Reshaping a minibinder for peptide deformylase

Peptide deformylase is the bacterial enzyme that removes the formyl group from newly made proteins. The site on it is a groove built from loops, strands and neighbouring helices, and the starting design is a 77-residue helical minibinder whose C-terminal tail reaches inside.

Target sequence: MRRRRKVVAVLPIRTFPDEVLKKKAKEIENINGDVAKLAQDMLETMYQAPGIGLAAPQVGESIRLIVFDISHKEEKPDPHILINPVITAFEGEEVMEEGCLSVPGVYAKVRRPAKIEVKGFDIDGNEVVMQVDGLMARVIQHEVDHLDGYLFIDRLSRIRRDMIKKKLLKAKAK

Starting binder: MSAEAEYLLALLKEYRARGDKEGFKAALRALMDHLHERRRRGEIPPGDPDFYRVMSEARRAWRELFGNDEFNKFYDM

Co-folded model of the target and the binder:
Amino acid sequence: MRRRRKVVAVLPIRTFPDEVLKKKAKEIENINGDVAKLAQDMLETMYQAPGIGLAAPQVGESIRLIVFDISHKEEKPDPHILINPVITAFEGEEVMEEGCLSVPGVYAKVRRPAKIEVKGFDIDGNEVVMQVDGLMARVIQHEVDHLDGYLFIDRLSRIRRDMIKKKLLKAKAK
Amino acid sequence: MSAEAEYLLALLKEYRARGDKEGFKAALRALMDHLHERRRRGEIPPGDPDFYRVMSEARRAWRELFGNDEFNKFYDM
Repeated sequence: MRRRRKVVAVLPIRTFPDEVLKKKAKEIENINGDVAKLAQDMLETMYQAPGIGLAAPQVGESIRLIVFDISHKEEKPDPHILINPVITAFEGEEVMEEGCLSVPGVYAKVRRPAKIEVKGFDIDGNEVVMQVDGLMARVIQHEVDHLDGYLFIDRLSRIRRDMIKKKLLKAKAK
Repeated sequence: MSAEAEYLLALLKEYRARGDKEGFKAALRALMDHLHERRRRGEIPPGDPDFYRVMSEARRAWRELFGNDEFNKFYDM
């Protein structure tokens, strides 16, 4: 018996050095049922991991789709799906520790803008504009980097980044 | 749930009881890494009640020790 396609799925998460993580993702031209299904699968994948954000390249889809929920479904679930997100403004600076499902076992402090404005589309095709700070601003910037082929370790010093990549490659070879 | 996950959860609760915030954070990081690895190996089925129990207990222990909701900062982005 074949597995049902209508059930929300947990998708495999791609990890460094998977080539899909290095690509610039393509804009979504048609927000359709396949995109909606992928977004729901990505949300479930994110929750089960567990994590608070996920970008489509991390599940092998090189398209400009991100999902996030900084509440992680606790008390007041606040899931977001952003299609073709563009960060249009930055303000301030903040240092915050980051981890990534695609860079397992690695955590590092990263400096990024503290506040952002992001524009994109929701799953119904409506334009969305968000002005955010704190953890939400951090997660959105982290996920948008994935759409441009960057991992959070690419924001560290070259020496630290190269050490981390070497460690990850060695772990995979085992 | 694995013996390692149960051990780390017990260690979290011990650090909470001692008021050791730094030990708690280190044990929480180790627990999260362990759960991520088990998930990657397919050892935790989707919807596993033991997985959710472990996460719920860790979150409660955080709230009791720190008195805030910053637990979510320990999730991968």

Every structure and every change in binding described here is computed, not measured. Each design is made from, and compared with, the baseline, meaning the best design so far. Residues belong to the binder unless marked as the target's.

R39, in helix 2, lies against target Q48 and hydrogen bonds to its side chain and backbone. How is binding affected by R39A?

Prediction: positively. Alanine touches target A49. Target Q48 loses its hydrogen bond with Y52 but gains one with the P45 backbone, along with a contact from F51. Removing the long arginine may let the neighbouring loop settle closer. R39A enters the baseline.

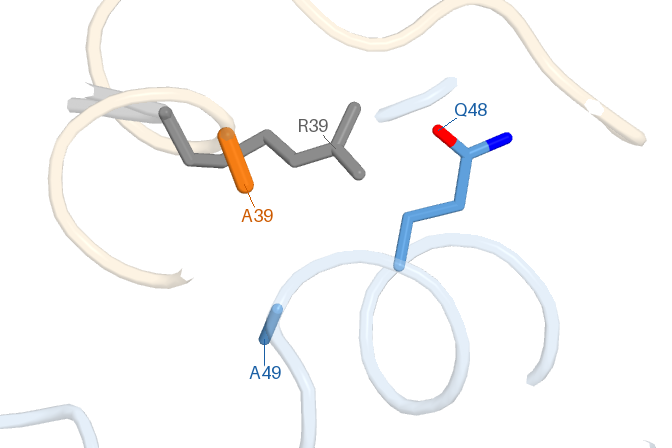
R39A beside target Q48 and A49, with the old side chain gray, the new one orange and target residues blue. Only one of the repeated predictions is pictured each time, with dashes for its possible hydrogen bonds; some don't hold up in repeat predictions, and the text doesn't count them.

L35, also in helix 2, only grazes target A49 and P50. Does L35M improve binding?

Prediction: no, it's roughly neutral. Methionine rests against target P50, but that modest contact apparently adds little. Leucine stays.

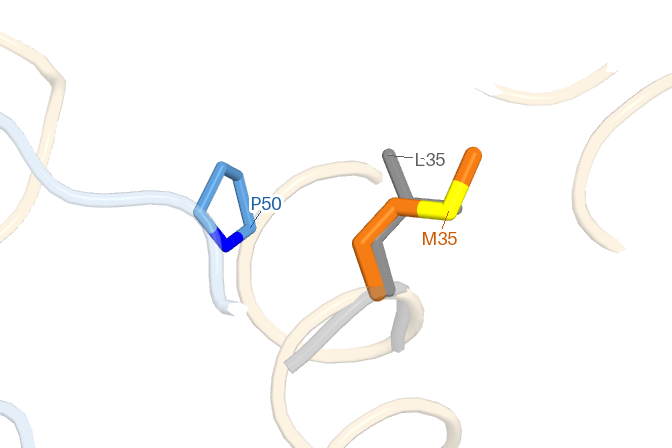
L35M beside target P50.

Next door, H36 touches target L101 and shares a backbone hydrogen bond with target A49. What does H36Q do to binding?

Prediction: it strengthens binding. Glutamine keeps both interactions, while I44 now meets target Q48 and F51 meets target Y47. A flexible amide may fit more easily than a rigid ring, helping nearby residues close in. H36Q is carried forward.

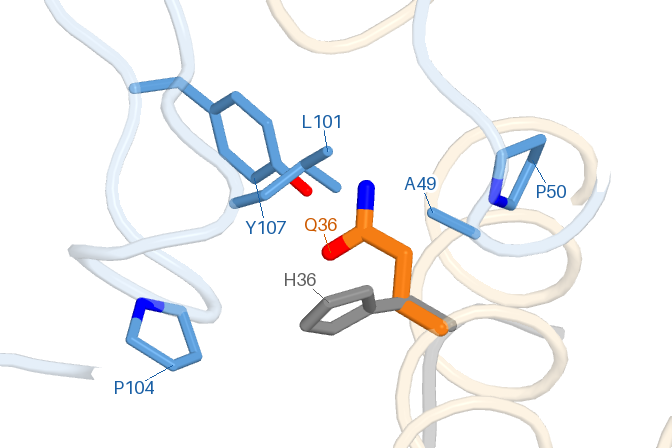
H36Q with target A49, P50, L101, P104 and Y107.

Y52, in helix 3, leans on target K73. What is the binding outcome of Y52A?

Prediction: unchanged binding. Alanine makes no lasting contact, and the P46–G47 loop loses touch with target V10 and E44. These contacts seem dispensable here, but with nothing gained, tyrosine stays.

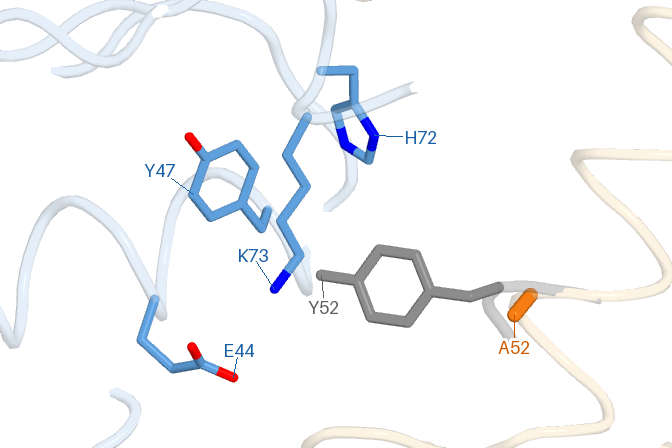
Y52A with target E44, Y47, H72 and K73.

In helix 2, R29 forms a salt bridge with target E97 and touches target Y107, while R40 lies against target P104. M55, in helix 3, brushes target P50. Is complex formation favoured or disfavoured by R29W+R40W+M55W?

Prediction: strongly disfavoured. The binder no longer has a reliable placement, so its new contacts can't be read. Lost charges and bulky rings are plausible causes, but no single substitution can be blamed. The baseline stands.

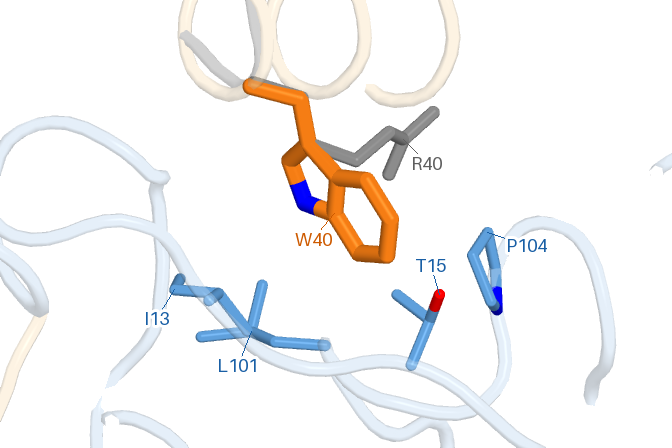
R40W, laid onto the baseline's pose, with target I13, T15, L101 and P104.

Y75, in the tail, nestles among target P50, G51, I52 and H72, and hydrogen bonds to that histidine. How does Y75F compare with the baseline?

Prediction: it probably matches it. Phenylalanine keeps the same neighbours without the hydrogen bond, suggesting that the ring matters more than the hydroxyl. Tyrosine is retained.

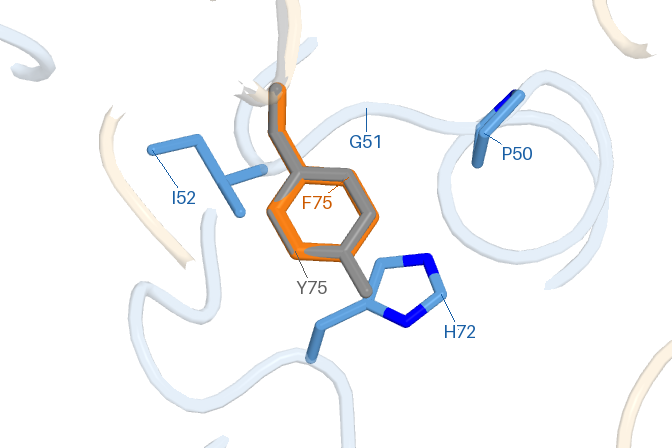
Y75F among target P50, G51, I52 and H72.

A39 makes a small contact with target A49. How is binding affected by A39F?

Prediction: it isn't, really. The ring reaches target V10, I13, Q48 and A49, but I44, P46 and G47 lose contacts with target Q48 and E44. The gains and losses may cancel. Alanine stays.

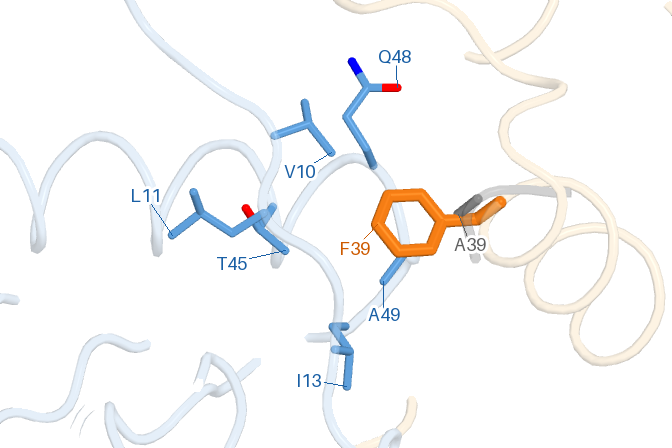
A39F with target V10, L11, I13, T45, Q48 and A49.

R40 rests against target P104. Does R40K improve binding?

Prediction: no, it makes binding far worse. Lysine finds no stable partner, P46 leaves target V10, and F51 leaves target Y47 and Q48. Since the charge is preserved, arginine's reach and flat guanidinium group are probably what suit this spot. R40 is kept.

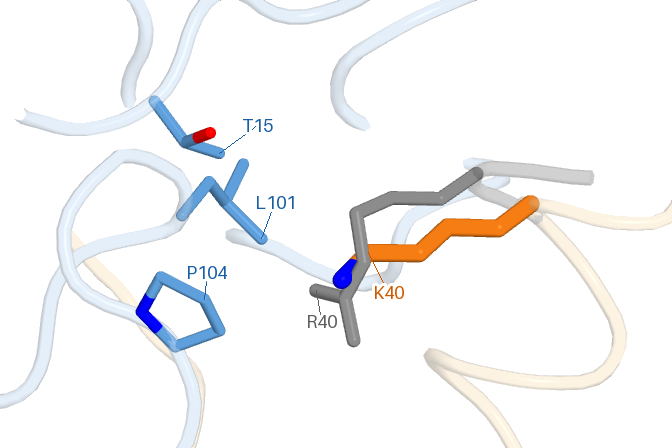
R40K with target T15, L101 and P104.

The terminal M77 sits in a pocket lined by target E98, R138, V139 and H142, sharing a backbone hydrogen bond with target G99. What does M77F do to binding?

Prediction: nothing notable; binding holds steady. Phenylalanine keeps those interactions, reaches target I52, M96 and L135, and adds a backbone hydrogen bond with target G53. Binder K73 also meets target M96. The contacts don't explain why this brings no gain. Methionine stays.

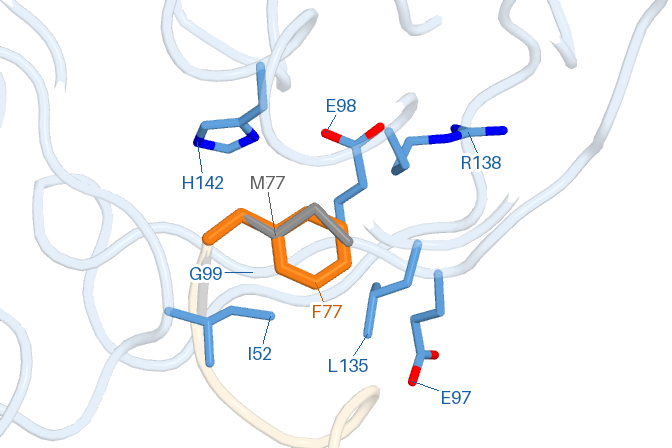
M77F with target I52, E97, E98, G99, L135, R138 and H142.

R63, in helix 3, forms a salt bridge with target E75. What is the binding outcome of R63Y?

Prediction: unchanged binding. Tyrosine makes no persistent contact, and R59 no longer nestles against target E74. The lost bridge may be worth little because water competes for exposed charges. The baseline is unchanged.

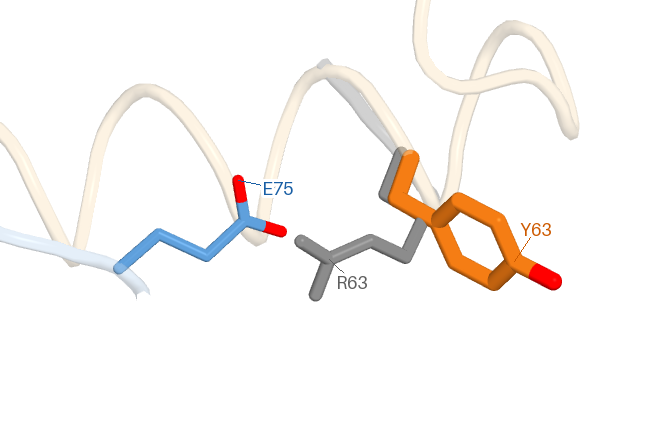
R63Y near target E75.

Back in helix 2, A39 still touches target A49. Is complex formation favoured or disfavoured by A39I?

Prediction: disfavoured. Isoleucine touches target Q48 and A49, but Q36 loses target L101, I44 loses target Q48, and P46 loses target E44. Size alone is an unlikely cause, since phenylalanine is tolerated. Branching next to the backbone may crowd the interface without the ring's compensating reach. Alanine remains.

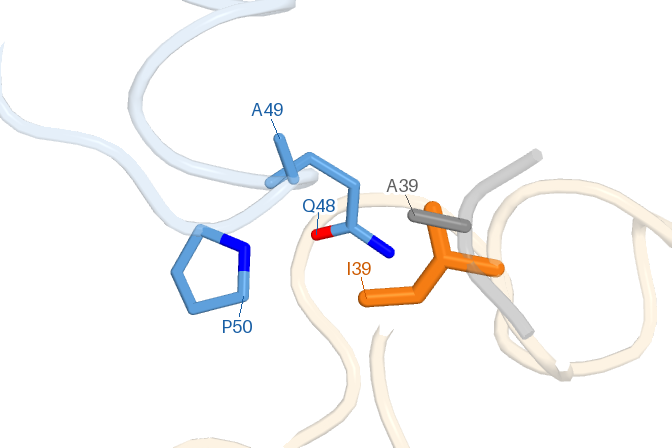
A39I with target Q48, A49 and P50.

R63 still pairs with target E75. How does R63K compare with the baseline?

Prediction: it probably matches it. Lysine doesn't sustain the salt bridge, and F51 slips off target Y47. As with tyrosine, the bridge appears optional. Arginine stays.

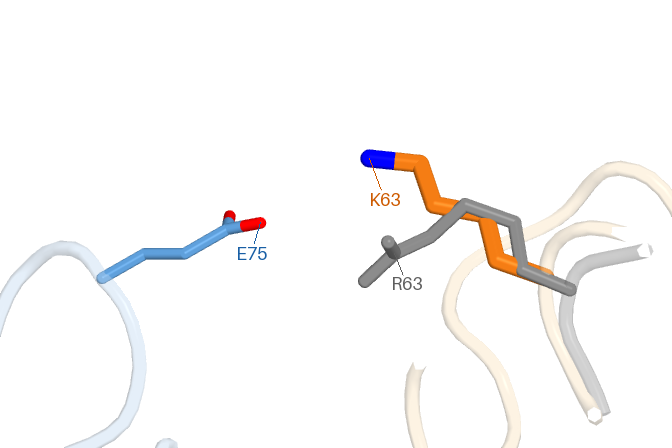
R63K near target E75.

L35 is only in light contact with target A49 and P50. How is binding affected by L35F?

Prediction: negatively. The ring meets target P50, but F51 loses target Y47 and R59 loses its salt bridge with target E74. Where flexible methionine fits, a rigid ring may nudge helix 3 out of place. Leucine is retained.

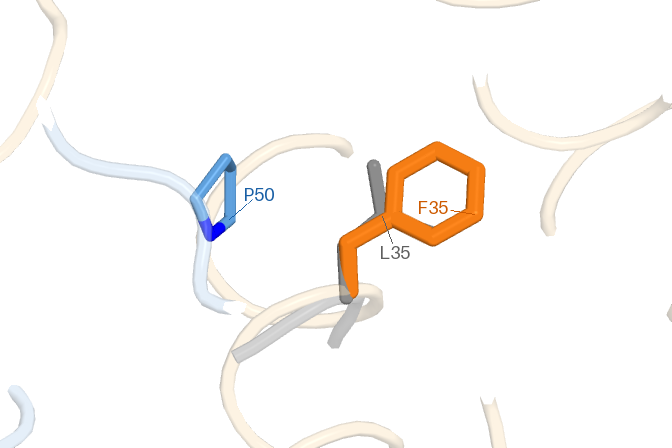
L35F beside target P50.

D76, in the tail, touches target G99, C100 and L101 and shares a backbone hydrogen bond with target I52. Does D76S improve binding?

Prediction: yes. Serine keeps the hydrogen bond and the contacts with target C100 and L101, giving up target G99. With no contact gained, a likely explanation is that a small neutral side chain costs less to bury than a carboxylate. D76S joins the baseline.

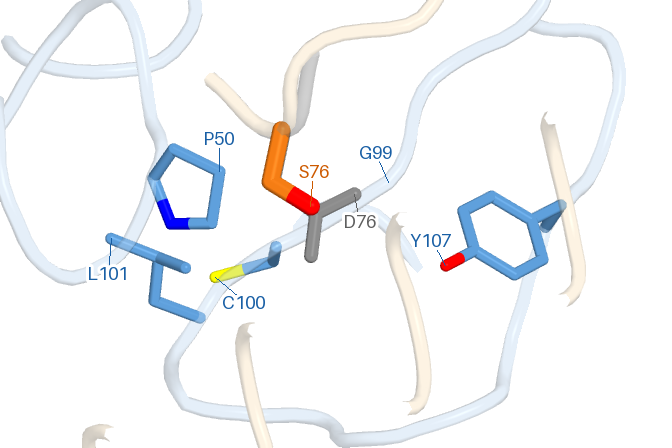
D76S with target P50, G99, C100, L101 and Y107.

R38, in helix 2, has no regular partner on the target. In helix 3, F51 lies against target Y47, Q48 and P50, and M55 skims target P50. What does R38M+F51Q+M55L do to binding?

Prediction: it strengthens binding. M38 also stays clear of the target. Q51 trades the ring's contacts for a hydrogen bond to the backbone of target Q48, and both L55 and L35 now sit against target P50. A snugger fit around that proline may help, though the credit can't be divided among the substitutions. All three are kept.

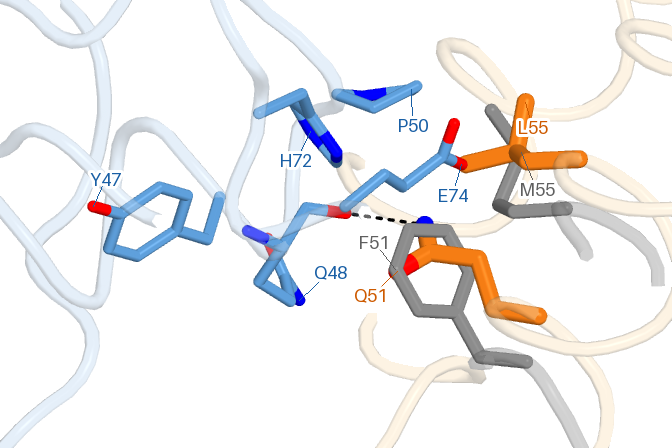
F51Q and M55L with target Y47, Q48, P50, H72 and E74.

The best design overall is therefore H36Q+R38M+R39A+F51Q+M55L+D76S. It is predicted to bind far better than the starting design, with a confidently modelled interface.

Final binder: MSAEAEYLLALLKEYRARGDKEGFKAALRALMDHLQEMARRGEIPPGDPDQYRVLSEARRAWRELFGNDEFNKFYSM

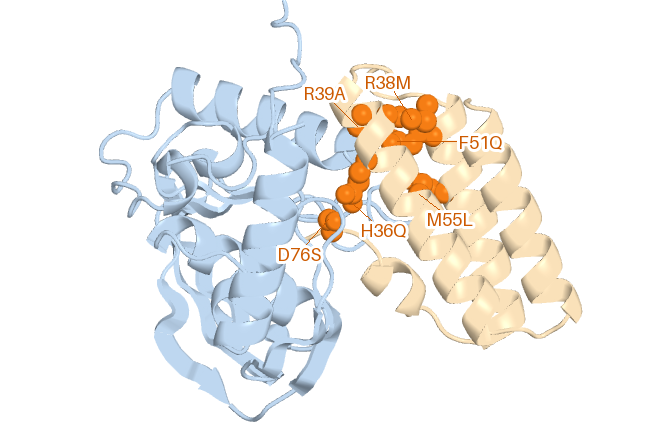
The final complex, with the target pale blue, the binder pale orange and the side chains that differ from the start as orange spheres.

So what does this target want? In the groove, the predictions favor a tail held by backbone hydrogen bonds to target I52 and G99, with an aromatic ring at 75, a small neutral serine at 76, and methionine or phenylalanine filling the pocket at 77.

Along helix 2, they favor arginine at 40 against target P104, glutamine at 36 against target L101, and alanine at 39, where phenylalanine does about as well. R29 and D33 hold the patch at target E97 and Y107, though neither is tested alone. Around target Q48 and P50, they favor leucine or methionine at 35 and, as a package with M38, glutamine at 51 and leucine at 55. Positions 52 and 63 look forgiving.

The predictions argue against lysine at 40, isoleucine or arginine at 39, phenylalanine at 35, aspartate at 76, and tryptophans at 29, 40 and 55 together. Throughout, how well a side chain fits with its neighbours seems to matter more than how many target residues it touches.